# Side chains at a nanobody's interface with liver fatty acid-binding protein 2

The target is fatty acid-binding protein 2, liver: MPDFNGTFTVASFDGLKTVLDNFGVPEERRDPAKLQGASVTIKQDGNNFSITTTGGLGQTGTNNFSVPGDYDTELFGRKVKGKVAFEGDALVMRGEGGAVIKREIAGNQMTYTVEFGGASGKIVFNKS

The starting nanobody, numbered sequentially along its chain, is: QVQLVESGGGLVQAGGSLRLSCAASRSISDFLYMGWYRQAPGKQRELVADIQKGGSTLYADSVKGRFTIARDNAKNTAYLQMNSLKPEDTAVYYCNAKKNFKSGDKLWGQGTQVTVSS

In silico complex, binder last:
Amino acid sequence: MPDFNGTFTVASFDGLKTVLDNFGVPEERRDPAKLQGASVTIKQDGNNFSITTTGGLGQTGTNNFSVPGDYDTELFGRKVKGKVAFEGDALVMRGEGGAVIKREIAGNQMTYTVEFGGASGKIVFNKS
Amino acid sequence: QVQLVESGGGLVQAGGSLRLSCAASRSISDFLYMGWYRQAPGKQRELVADIQKGGSTLYADSVKGRFTIARDNAKNTAYLQMNSLKPEDTAVYYCNAKKNFKSGDKLWGQGTQVTVSS
């Protein structure tokens, strides 16, 4: 099982505009400068996760969940519910509306992939 | 090809209620979201509310707690219940939807006037 513990900062991103457009995020709730400065802190204790996000990722505060289990959070002012499980080495959240969020660890990087409405976007984070 | 037709606008006194409807000419079951924007005289068009395929809602801060959006896939219709209306809610309300996964195919209705008198 990969170790997701750590603090991660945005290194690069791609393909987010179309995904956010499909998700219905209004332009005034997007800030590329804040996204570039965003960070994620993950605490993993067995099957229990605590993910704290700052910056332009569309949420503030901490999401707590167990894996496998239910996932209930807020993204860009919208409530998102679904199921979270490991799929291989990836931590995968599958929303009731069809959104898919995938987190994968590779060395000193975490890849965050988001899919919605037939579009896909990616954020690469470096571990601090 | 897909048309959105708004109804339910009109004149109402402050504190009153209106219910807007937006009927689509085709099935809305695979629409990514449906909702409303509004535009007051001299202002930019702004989001009021939308509802995603899975039922997740989004509201402008100025309408939270007063407006409720719902979606009825069987009737191919979205509804905006507007309660506790204020003169500041006076605007043309445009139904809006997005059908597919790529940019483009964003759909707009022709708008319905809501006027709230003091």

Every structure here is a computed model, and every binding outcome is a prediction drawn from those models, not a measurement.

## The CDR2 and CDR3 contacts

Could you tell me whether Q52W/S56Q improves affinity for the target?

No, predicted affinity drops sharply. In the starting binder's CDR2, Q52 lies against target F23 and R78 and hydrogen-bonds to the F23 backbone, while binder S56 bonds to target R78 and K79. The variant has no reliable placement on the target. Larger side chains may crowd this patch, though neither substitution can be blamed alone.

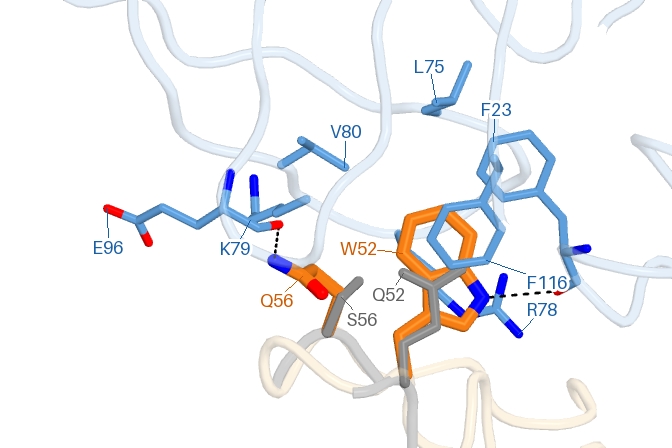
Q52W/S56Q, with old side chains in gray, new ones in orange and target residues, including F23, R78 and K79, in blue. Each close-up shows one of several predicted models, with close polar atoms joined by dashes; the description keeps to bonds found in a majority of the models.

Might the L58G/K98G/F101M variant be expected to bind more poorly?

Yes, much poorer binding is expected. Binder L58 originally rests on target P26, R29, G77 and R78. In CDR3, K98 meets target D21 and N22, and F101 covers target G117 and G118. The variant finds no dependable binding position, plausibly because the glycines strip away packing surface and loosen the backbone.

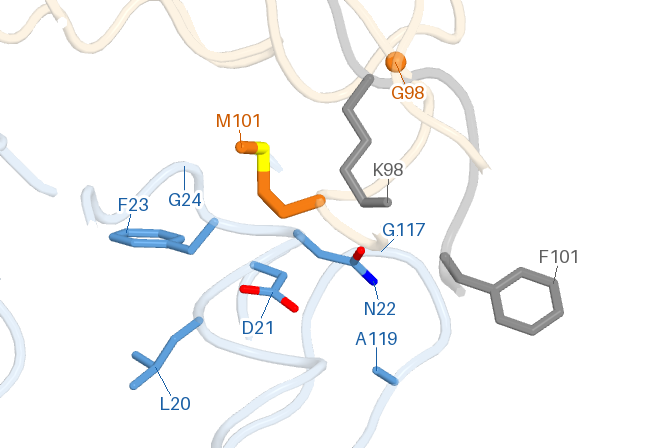
F101M and K98G, laid onto the earlier design's pose, near target D21, N22 and G117.

Can you tell me if F101L compromises binding?

No, predicted binding is about the same. Leucine only grazes target N22 and G117, where the phenylalanine ring lies against G117 and G118. That ring's packing therefore seems dispensable, but with no gain the substitution is not kept.

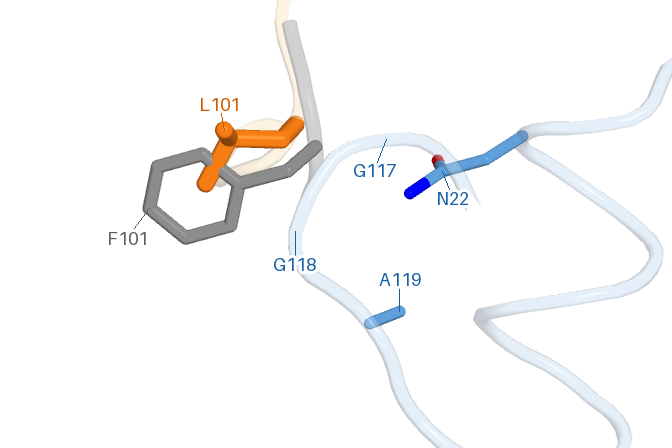
F101L beside target N22, G117, G118 and A119.

## The interface rim and neighboring loop positions

Does G54L compromise recognition of the target?

Yes, modeled recognition is severely compromised. Binder G54, in CDR2, only brushes target E96 and G97, yet leucine here leaves no convincing complex. The loop may need glycine's backbone freedom, or there may be too little room for a side chain.

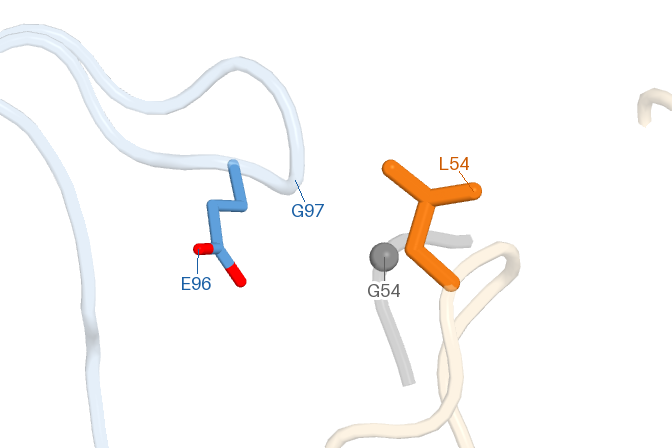
G54L beside target E96 and G97.

How does L32E/L58I/S103D look for binding?

Poor; predicted binding deteriorates greatly, and the nanobody's placement becomes uncertain. Binder L32, in CDR1, normally nestles against target N22, F116 and G117, where a charged glutamate could be costly to bury. However, isoleucine also reshapes the side chain facing target G77 and R78, and aspartate adds charge at binder 103, so the cause is unresolved.

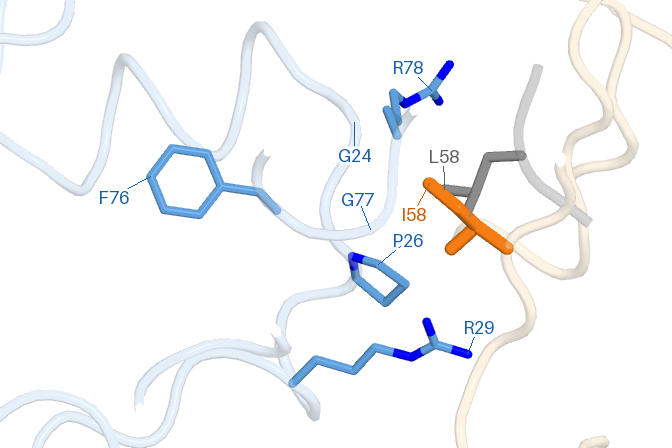
L58I among target P26, R29, G77 and R78.

Is the S103M variant worth pursuing for binding?

No, it is predicted to bind far worse. Binder S103, in CDR3, has no lasting contact with the target, yet the methionine variant yields no trustworthy complex. The contacts do not explain this loss.

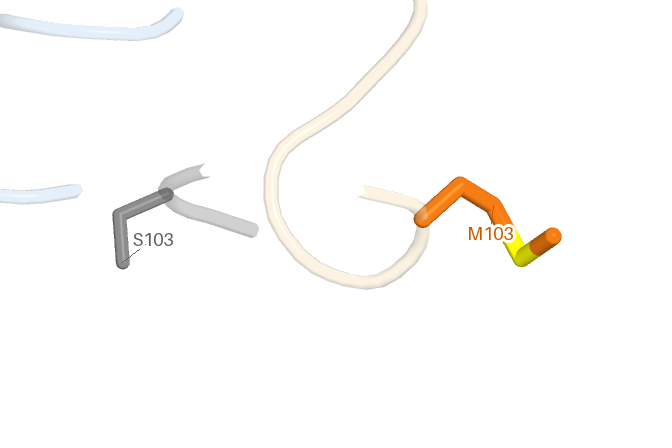
S103M, laid onto the earlier design's pose, with no target residue close enough to draw.

Does F101Y improve this binder's affinity?

No, computed affinity is steady, and the starting nanobody remains the best design so far. Tyrosine covers target G117 and G118 as phenylalanine does, although binder L32 loses its contact with target F116. The added hydroxyl appears to offer little against these glycines.

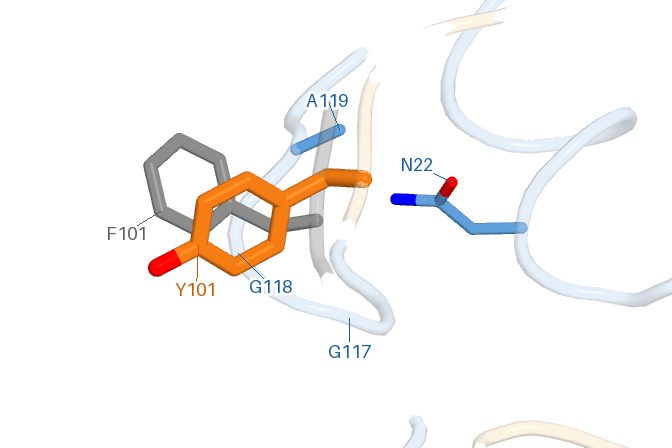
F101Y beside target N22, G117, G118 and A119.

Should K53S/F101I be expected to weaken binding?

Yes, far weaker binding is expected, with no well-defined complex. Binder K53, in CDR2, has no consistent target partner, whereas F101 lies on target G117 and G118. It is tempting to blame isoleucine, but position 101 tolerates leucine and tyrosine, and this pair cannot separate the two effects.

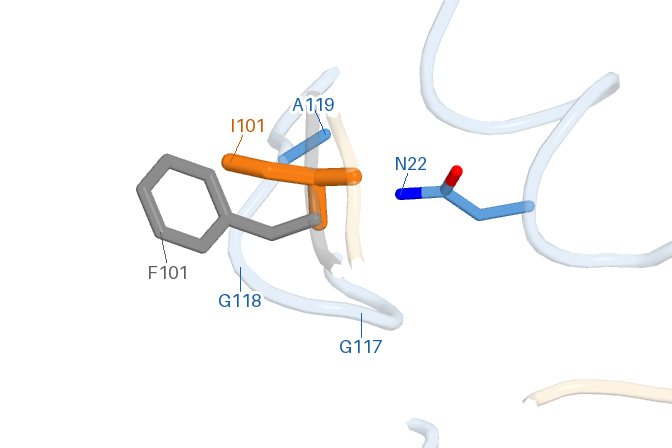
F101I beside target N22, G117, G118 and A119.

Can you tell me if K53S alone compromises binding?

Yes, predicted binding is badly compromised, again without a reliable placement. This substitution is thus enough to account for the preceding loss. Direct contacts offer no explanation, though the lysine might support the shape of CDR2 or supply a useful charge.

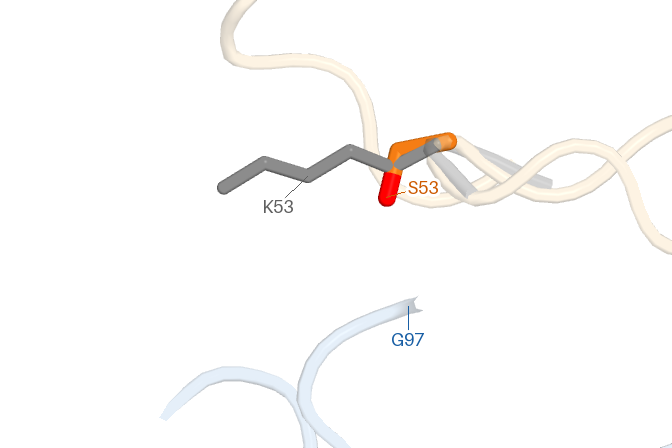
K53S, laid onto the earlier design's pose, near target G97.

## Around target D21 to G24 and R78

Does Q52Y/L58I/K98R compromise recognition of the target?

Yes, recognition is predicted to suffer greatly. All three binder positions start with target contacts: Q52 with F23 and R78, L58 with a patch including P26 and R78, and K98 with D21 and N22. The variant's placement is too uncertain to assign new ones. Tyrosine at 52 may be too bulky, like tryptophan, but neither is tested alone.

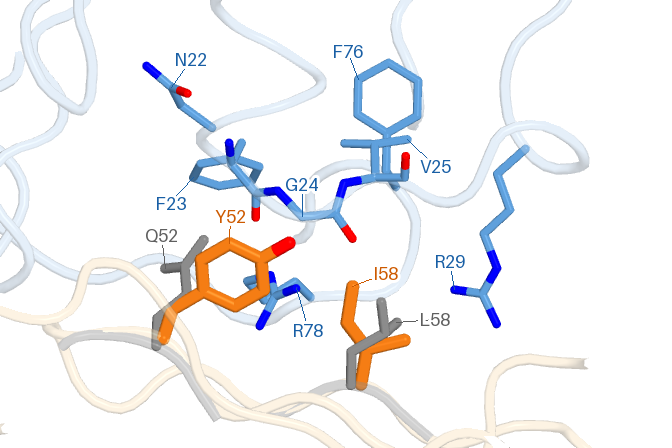
L58I and Q52Y, laid onto the earlier design's pose, near target F23, R29 and R78.

How does K98R look by itself?

Poor; computed binding falls steeply, and no credible complex emerges. Arginine retains the positive charge, so charge alone seems insufficient here. Lysine's slimmer tip may fit against D21 and N22 on the target helix in a way that the broad guanidinium group cannot.

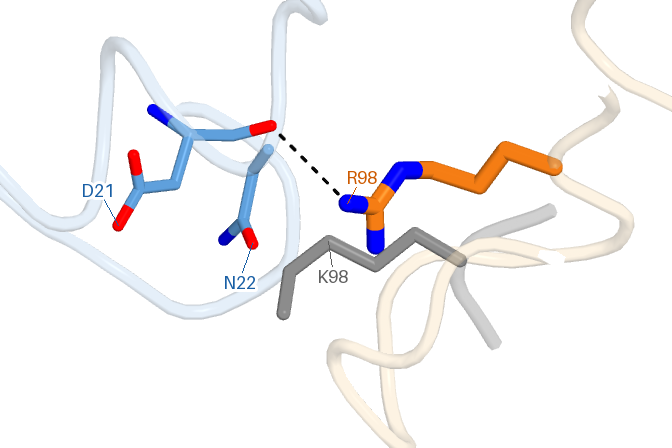
K98R beside target D21 and N22.

Is D50I/G54Y/K102I worth pursuing?

No, it is predicted to bind far worse, with no settled position on the target, so the starting sequence still stands. D50I removes a CDR2 salt bridge to target R78, G54Y adds bulk where leucine is already poorly tolerated, and K102I alters a CDR3 residue without a steady target contact. The change at 54 could suffice, so this does not show that the salt bridge is essential.

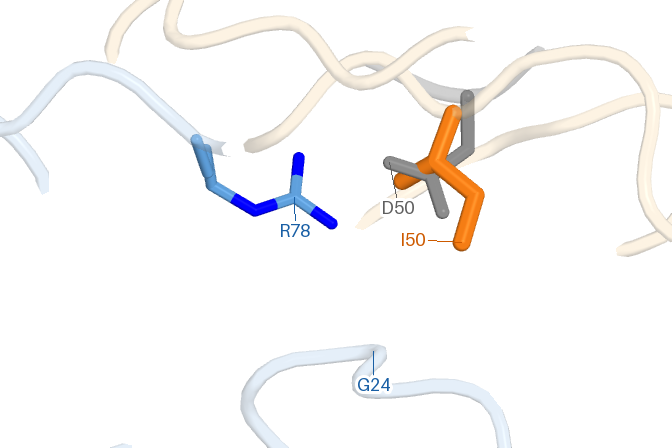
D50I, laid onto the earlier design's pose, near target G24 and R78.

Could you tell me whether Q52L/F101M improves affinity?

Yes, predicted affinity improves, and this becomes the best design so far. Binder L52 gives up glutamine's hydrogen bond but still lies against target F23 and R78 and now reaches F116. Binder M101 meets target T18, G118 and A119. Elsewhere, packing is lost between binder S56 and target R78, and between binder L58 and target P26. A nonpolar side chain plausibly suits the two target phenylalanines, although the credit belongs to the pair of substitutions.

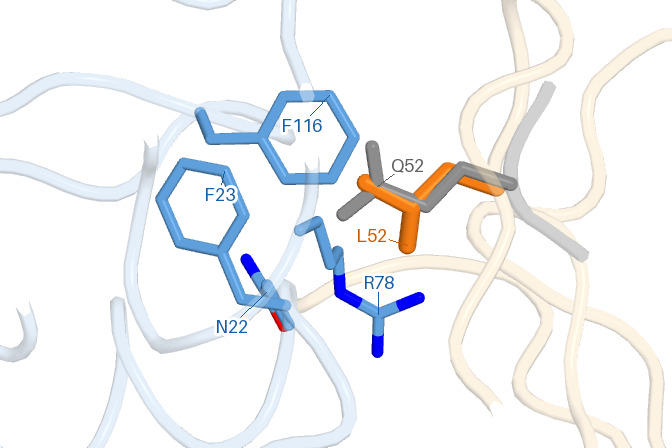
Q52L among target N22, F23, R78 and F116.

Might adding D50N be expected to make binding poorer?

No, it is expected to bind better, and D50N joins Q52L/F101M in the best design so far. The salt bridge to target R78 becomes a hydrogen bond, and asparagine also bonds to the backbone of target G24. The model also gains a bond from the backbone of binder S56 to target R78. Unlike aspartate, an amide can both donate and accept hydrogen bonds, which probably lets it link these two parts of the target.

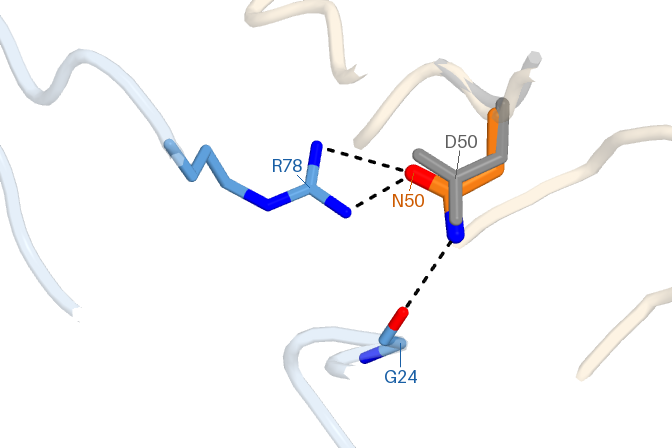
D50N beside target G24 and R78.

## CDR2 and the target strands

Can you tell me if L52A/G54S/S56H compromises binding?

Yes, modeled binding is far worse than for the best design so far, and the variant is set aside. Binder A52 keeps contact with target R78 but loses F23 and F116, while binder S54 only skims target E96. Binder H56 retains the backbone bond to target R78, but leans on K79 in place of serine's hydrogen bond to it. The nanobody shifts, and its L32 leaves target G117. Lost hydrophobic packing at 52 is a likely contributor, though it is not isolated.

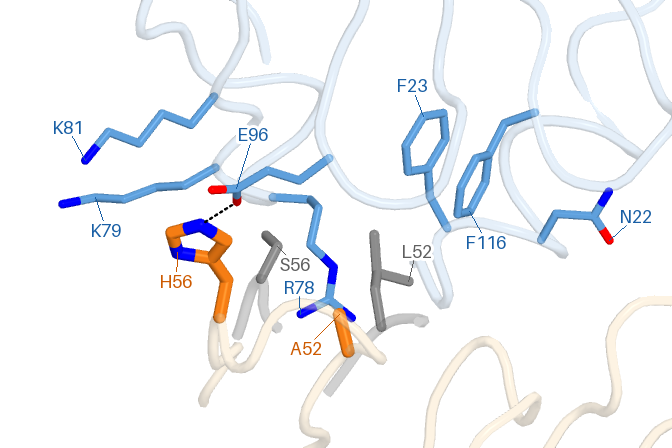
S56H and L52A near target F23, R78, K79 and F116.

Does L52M/S56P/Y59W compromise recognition of the target?

No, predicted recognition improves, and all three substitutions are kept. Binder M52 preserves leucine's contacts with target F23, R78 and F116. Binder P56 loses the hydrogen bond to target K79, but holds on to R78 and adds packing against V80 and E96. Binder W59 makes the same backbone bond to target R29 as tyrosine. Meanwhile, binder L58 loses touch with R29, and binder K106 approaches the similarly charged target R30. Proline's added packing and rigidity may outweigh those costs, but the three substitutions are only tested together.

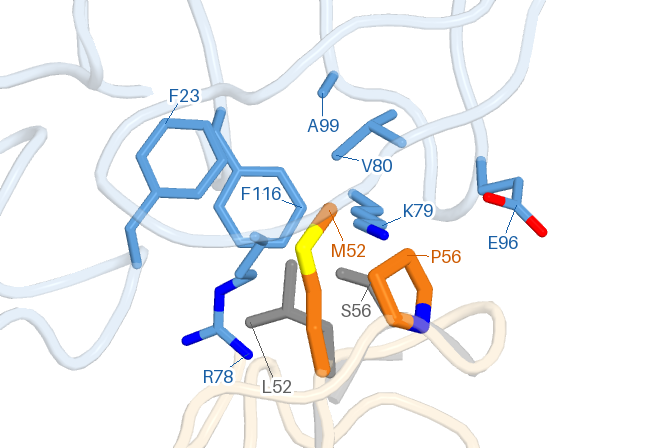
L52M and S56P near target F23, R78, V80, E96 and F116.

## The whole interface

Which design is best overall?

It carries D50N/Q52M/S56P/Y59W/F101M and is predicted to bind far better than the start, with a confidently modeled interface. Its sequence is: QVQLVESGGGLVQAGGSLRLSCAASRSISDFLYMGWYRQAPGKQRELVANIMKGGPTLWADSVKGRFTIARDNAKNTAYLQMNSLKPEDTAVYYCNAKKNMKSGDKLWGQGTQVTVSS

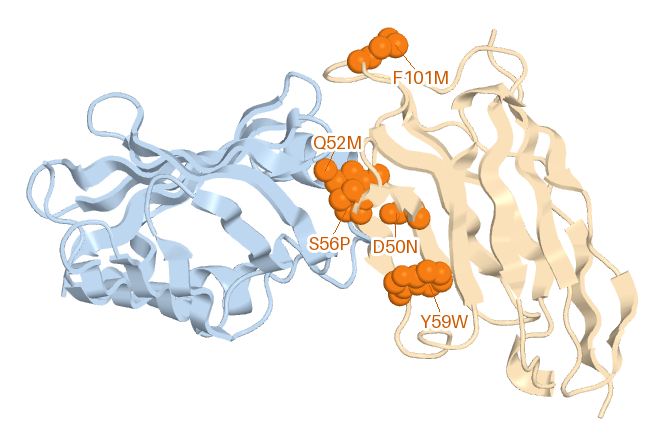
The final complex, with the target in pale blue, the binder in pale orange and side chains that differ from the start as orange spheres.

What does this target want from a binder?

The predictions favor an interface carried by CDR2 around target F23, R78 and F116. At binder 50, they prefer a neutral amide that bonds to both target G24 and R78, the only gain traced to a single substitution. In combinations, they favor a medium-sized nonpolar side chain at 52, leucine or methionine, and proline at 56. Binder 59 contributes through its backbone. Position 101 accepts several side chains, and its methionine has no steady contact in the final model.

The predictions also favor keeping the supporting residues: binder L32 and Y33 against the target's N22 region, L47 on target P26, L58 on target G77 and R78, and K98 on target D21 and N22. They argue against K53S, G54L, K98R and S103M, each damaging alone, and more tentatively against aromatic rings or alanine at 52, glutamate at 32, and glycine or isoleucine at 58. In these models, neither a conservative substitution nor a position with little target contact can be assumed safe.